Scientist: The target is L-serine deaminase from Bacillota, possibly just one domain of it: MKKYGAFDILGPIMIGPSSSHTAGAARLGKVARCIAGNNFNRVEFYLHGSFAHTYKGHGTDKALVAGVLGMEPHDERLRNSIELAEKKGLKVDFKTIELENSHPNTAKMVFYKDNMKLIDVVGSSIGGGSIKITSVDGYEVDLTGDYPAIIIRQYDRKGVISNVTKVLAQNNINIASMSVNRNNKGKEAFTILQCDSNIPENLVKEIAQLENIISVRAVNPVSE

The starting design is an 86-residue minibinder: SIKALVLLRKKTGKRYFMYIDYDKEKGIVKRIEVKNPGGKTLFSFRNNSDDDDDGDYIFEDILVFLGFDEDERDDVLRFLRRLLRR

Where do they meet?

Colleague: The binder's fourth strand pairs with the target strand running from A176 to R182. Its first helix lies against the target's D156 to K158 loop and the helix around I161. All the target residues involved are numbered above 100, so lower numbers belong to the binder. The structures and binding effects here all come from computation, with nothing measured.

Scientist: With the starting design as the reference, what do F43V and Y57N do?

Colleague: F43 rests on the target's M178 and V180. Y57 lies along D156, R157 and K158, hydrogen bonding to that loop. The variant is expected to be a weaker binder. V43 reaches only M178, and N57 only K158. Asparagine is probably too short to replace tyrosine's ring and hydroxyl, though either edit could contribute.

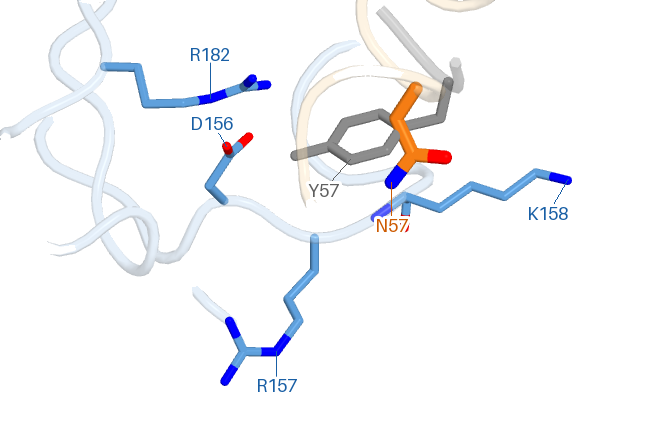
Y57N near the target's D156, R157 and K158, with the old side chain gray, the new one orange and target residues blue. The close-ups each come from a single predicted structure, whose polar contacts are dashed; the text counts only contacts that most of the models share.

Scientist: How about F45V, D52E, D53K and I58L?

Colleague: F45 packs against the target's V180 and R182, D52 and D53 form salt bridges with R182 and K187, and I58 grazes I161. A much weaker binder is expected. L58 meets R182, but V45 hardly reaches its partners and both salt bridges go. Lost ring packing and a lysine placed near positive target residues are plausible causes.

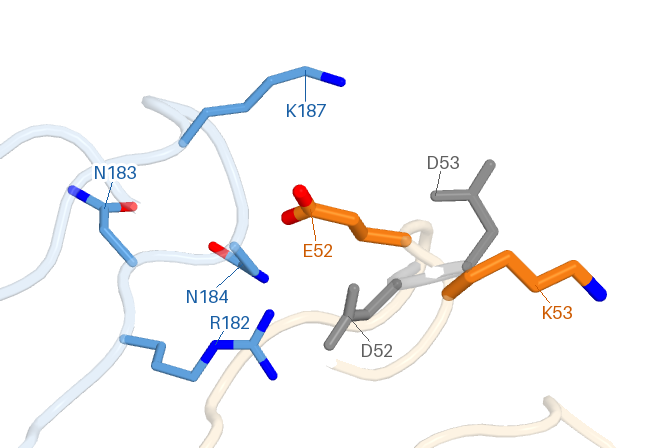
D53K and D52E with the target's R182, N183, N184 and K187.

Scientist: What happens with K40R, N48Y and D61E?

Colleague: K40 brushes the target's A176, N48 bonds backbone to backbone with R182, and D61 sits against I161. This variant is expected to be a stronger binder, and it becomes the reference. Y48 keeps the backbone bond and lays its ring on Y139 and N181. E61, one carbon longer than aspartate, hydrogen bonds to the G159 backbone and to S162. R40 changes little. The added contacts apparently outweigh the loss of D52's salt bridge.

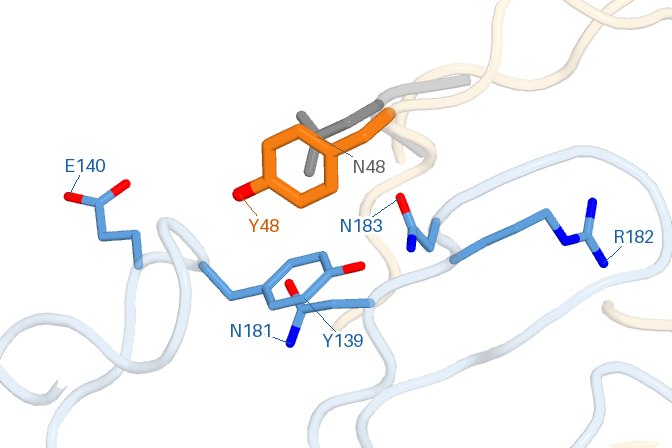
N48Y among the target's Y139, E140, N181 and R182.

Scientist: And Y48L, S49R, E61D and V64A?

Colleague: Y48 and E61 hold the contacts just described, S49 touches the target's N184 and bonds to the K185 backbone, and V64 skims S162. The expectation is a weaker binder. L48 shifts to N183, D61 only packs on I161, and A64 loses contact. R49 forms a salt bridge with D156 but sits near the positive R182 and K187, which may offset that gain.

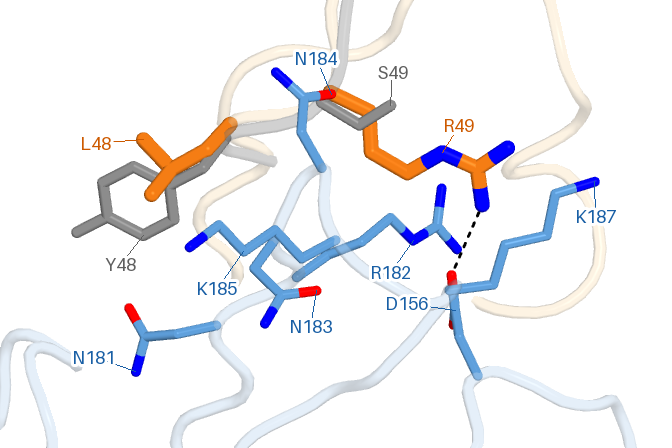
S49R and Y48L with the target's D156, R182, N183 and K187.

Scientist: What about F45Y, Y48D, S49D and E61D?

Colleague: In the reference, F45 covers the target's V180 and R182, Y48 covers Y139 and N181, S49 meets N184 and K185, and E61 bonds to G159 and S162. Together these edits are expected to make a much weaker binder. Y45 and D48 gain hydrogen bonds, and D52 recovers its salt bridge. However, the ring packing at 48 and the bonds at 61 vanish, and D49 makes only glancing contact. New polar contacts seem a poor exchange for those.

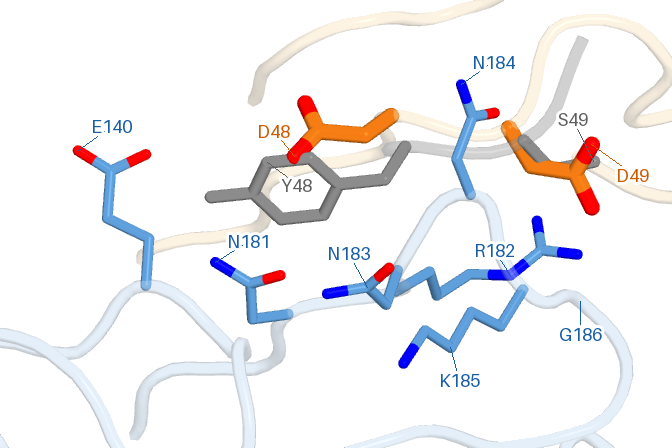
Y48D and S49D beside the target's N181 to G186 and E140.

Scientist: Suppose F43V is paired with S44T.

Colleague: F43 packs on the target's M178 and V180, while S44 bonds to both through its backbone. That pair is expected to give a stronger binder and is carried into the reference. V43 touches only M178, and T44 keeps the strand pairing while adding a hydrogen bond to S179. Both are beta-branched residues, which generally suit strands. Since the ring at 43 proves dispensable here, Y57N looks the likelier cause of the earlier loss.

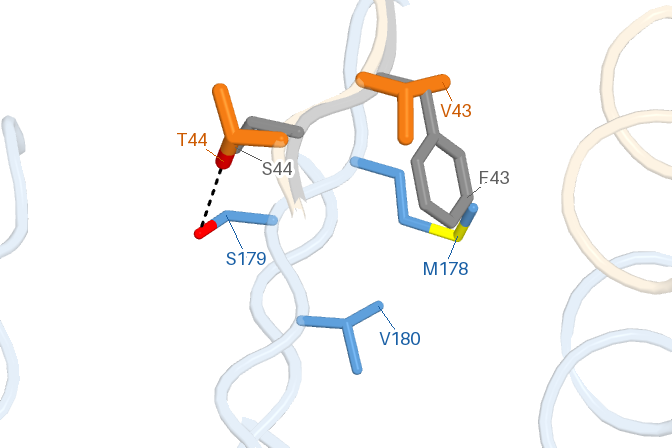
S44T and F43V against the target's M178, S179 and V180.

Scientist: How do R40K, S49G, Y57N and D75S fare?

Colleague: R40 grazes the target's A176, S49 touches N184, Y57 holds the D156 to K158 loop, and D75 has no lasting contact. The variant is expected to be a weaker binder. N57 again retains only K158, G49 makes little contact, and the salt bridges from D56 to R182 and E60 to K158 disappear. Backbone hydrogen bonds gained elsewhere don't seem to compensate, and the tyrosine is again a likely loss.

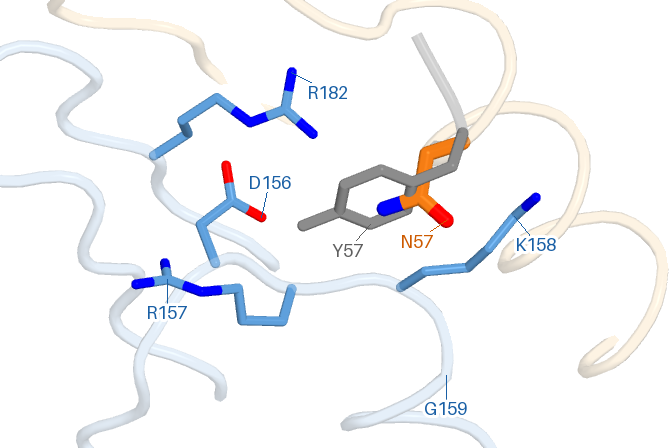
Y57N alongside the target's D156, R157, K158 and G159.

Scientist: What comes of T44L, D56Y and I58Q?

Colleague: T44 pairs with the target strand and bonds to S179, D56 forms a salt bridge with R182, and I58 lightly touches I161, V180 and R182. Here a far weaker binder is expected. L44 keeps the pairing but has no hydroxyl for S179, and Y56 loses contact. Q58 bonds to D156, though a polar group there may also disturb packing between the binder's helix and strand.

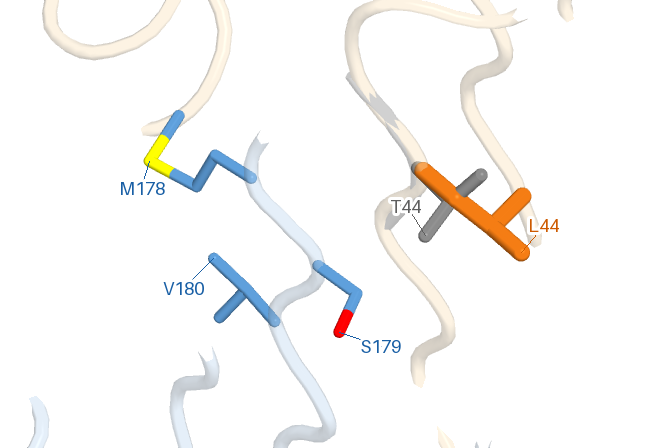
T44L opposite the target's M178, S179 and V180.

Scientist: And R46M, Y48T and E61Y?

Colleague: R46 makes backbone bonds with the target's V180 and R182, Y48 packs on Y139, N181 and N184, and E61 bonds to G159 and S162. These are expected to leave a much weaker binder. The strand pairing survives, but T48 loses the ring's packing and Y61 merely leans on I161. D56's salt bridge and Y57's bonds to the loop backbone also go. Glutamate probably suits 61 because its carboxylate can accept hydrogen bonds at the start of the target helix.

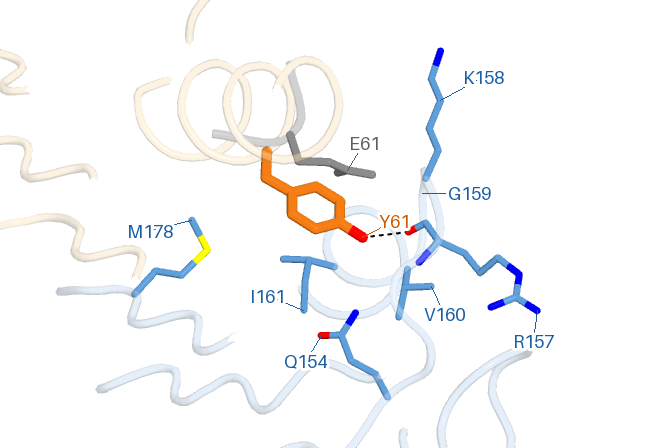
E61Y near the target's K158, G159, V160 and I161.

Scientist: What do L42Y, N47M and D56G change?

Colleague: L42 bonds to the target's M178 through its backbone, N47 packs against R182, and D56 pairs with that arginine's charge. A weaker binder is the expected result. Y42 and M47 keep the old contacts, and Y48 gains a bond to the E140 backbone. Glycine cannot form the salt bridge and may loosen the loop, which could explain the decline. E61 also loses its bond to the S162 backbone.

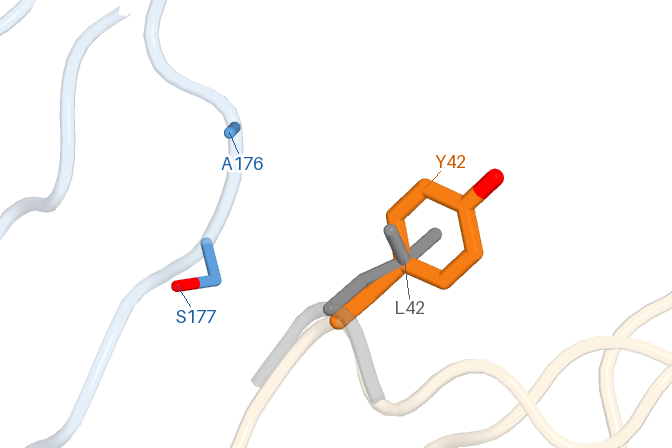
L42Y next to the target's A176 and S177.

Scientist: How about I2L, L8I, V64I and V76I?

Colleague: Of these, only V64 meets the target, just brushing S162. The variant is expected to be a stronger binder, so all four edits enter the reference. I64 packs properly on S162, while R46 now packs on E140 and Y48 on R182. The extra carbon at 64 may fill a gap, but the other edits could help through the binder's own packing.

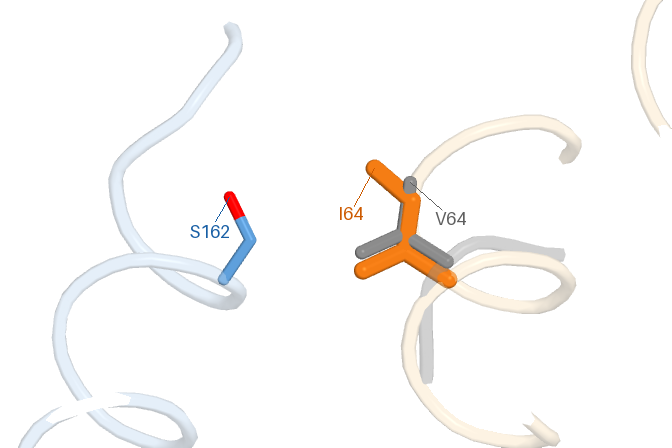
V64I beside the target's S162.

Scientist: What about A4P, T12D and F79L?

Colleague: None of those residues has a lasting target contact. This is expected to be about as strong a binder as the reference, which stays. The replacements don't engage the target either, so their distance from the interface probably explains the tolerance.

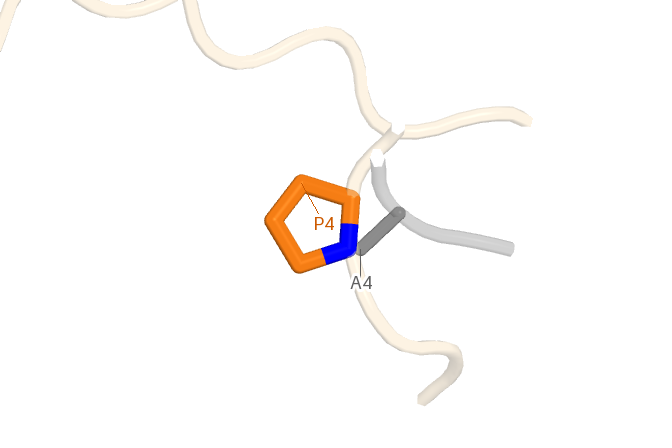
A4P, with no target residue close enough to be drawn.

Scientist: And T44K, Y48V, Y57Q and E61K?

Colleague: T44 bonds to the target strand, Y48 packs on Y139, N181 and R182, Y57 holds the D156 loop, and E61 bonds to G159 and S162. The variant is expected to be a far weaker binder. No reliable bound arrangement emerges, so its contacts can't be described. Removing both rings and reversing the charge at 61 plausibly takes away too much support.

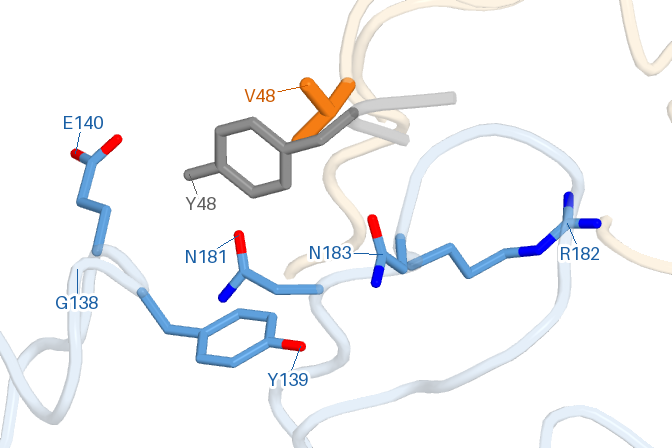
Y48V with the target's Y139, E140, N181 and R182.

Scientist: What happens with V43M, F45M and F65V?

Colleague: V43 touches the target's M178, F45 covers V180 and R182, and F65 spans I175, S177 and M178. Expect a much weaker binder. M43 keeps its contact, but M45 loses R182 and V65 moves to S162 and T165. Despite new backbone bonds elsewhere, T44's bond to S179 and R46's salt bridge with E140 go. The broad phenylalanine rings probably cover this largely hydrophobic patch better than their replacements.

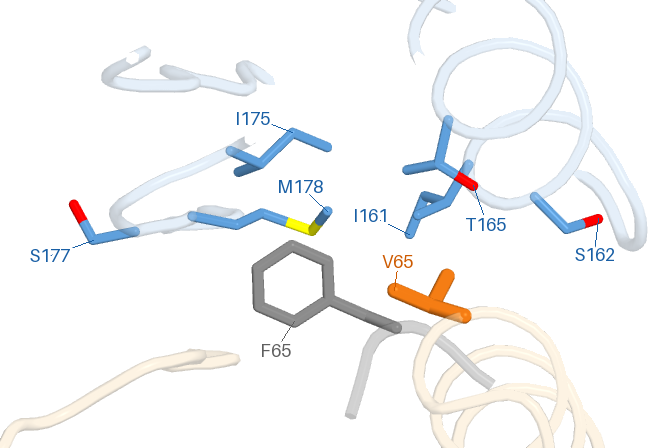
F65V among the target's S162, T165, I175, S177 and M178.

Scientist: How do Y57W and I62N do?

Colleague: Y57 packs along the target's D156 to K158 and hydrogen bonds to D156 and R157, whereas I62 only grazes M178. They are expected to produce a far weaker binder. W57 still packs on D156 and K158 but loses the hydrogen bonds, suggesting that an aromatic ring alone is insufficient. N62 still grazes M178, so any harm from it may lie in the binder's own packing.

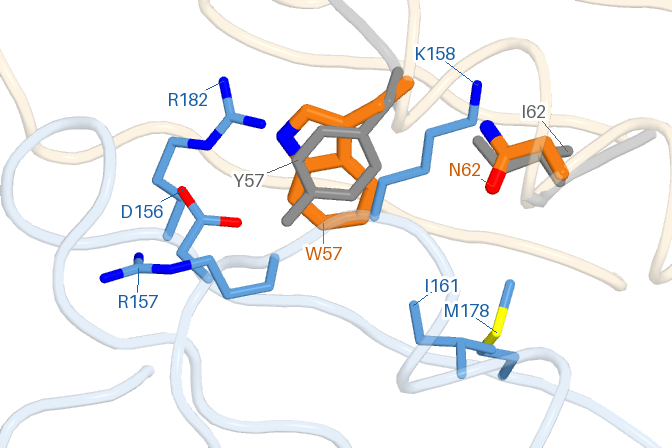
Y57W and I62N with the target's D156, R157, K158 and M178.

Scientist: What about L42M, F45M and I62N?

Colleague: L42 pairs with the target's M178 backbone, F45 packs on V180 and R182, and I62 lightly meets M178. A much weaker binder is expected, and its placement on the target is too uncertain to read contacts from. F45M and I62N each appeared in another much weaker variant, making them suspects, but neither is tested alone.

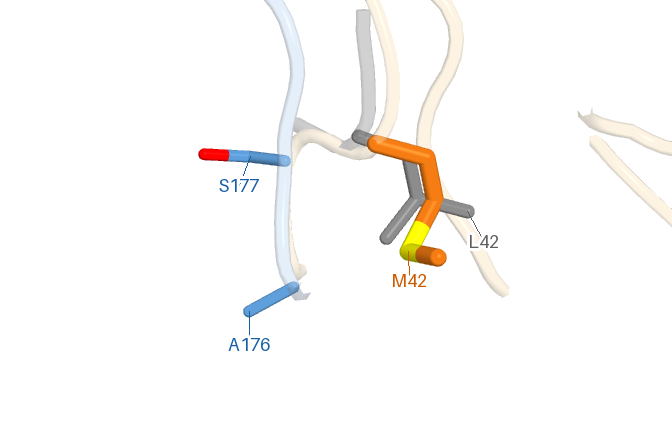
L42M near the target's A176 and S177.

Scientist: And L42Y, T44P and D51A?

Colleague: L42 and T44 make backbone bonds to the target strand, T44 also bonds to S179, and D51 has no regular partner. This variant is expected to be a far weaker binder, with no dependable bound structure. Proline lacks the backbone NH needed for strand pairing, so T44P is the likeliest cause.

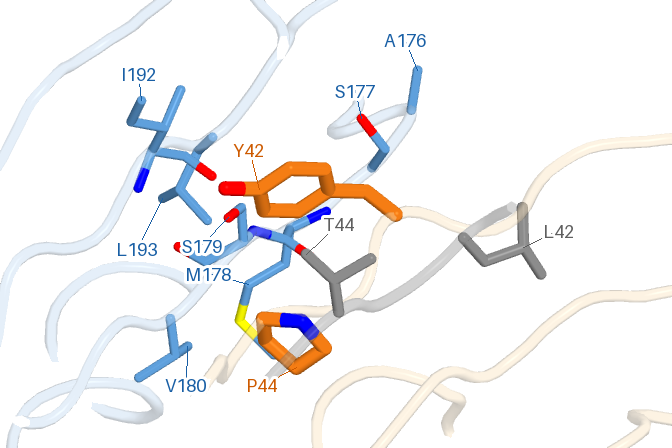
T44P and L42Y laid onto the earlier design's pose, beside the target's A176 to V180.

Scientist: Which design comes out best overall?

Colleague: The one carrying I2L, L8I, K40R, F43V, S44T, N48Y, D61E, V64I and V76I. Its interface is confidently predicted, and it is expected to be a much stronger binder than the start: SLKALVLIRKKTGKRYFMYIDYDKEKGIVKRIEVKNPGGRTLVTFRNYSDDDDDGDYIFEEILIFLGFDEDERDDILRFLRRLLRR

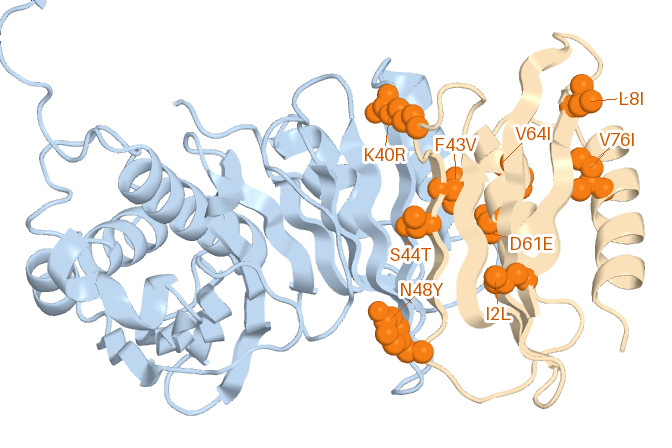
The final complex, with the target pale blue, the binder pale orange and side chains that differ from the start as orange spheres.

Scientist: So what does this target want from a binder?

Colleague: The predictions favor a binder strand at 42 to 48 paired with the target's M178 to R182. Along it, valine suffices at 43, threonine at 44 bonds to S179, phenylalanine at 45 covers V180 and R182, arginine at 46 meets E140, and tyrosine at 48 lies on Y139 and N181. On the helix they favor tyrosine at 57 for the D156 loop, glutamate at 61 for G159 and S162, isoleucine at 64, and phenylalanine at 65 against I175 and M178. Acidic residues at 56 and 60 complement R182 and K158.

They disfavor proline in the pairing strand, replacing those aromatic rings, shortening E61, polar residues at 58 or 62, and positive charge near R182 and K187. Because the edits came in groups, each preference for a single position remains an inference.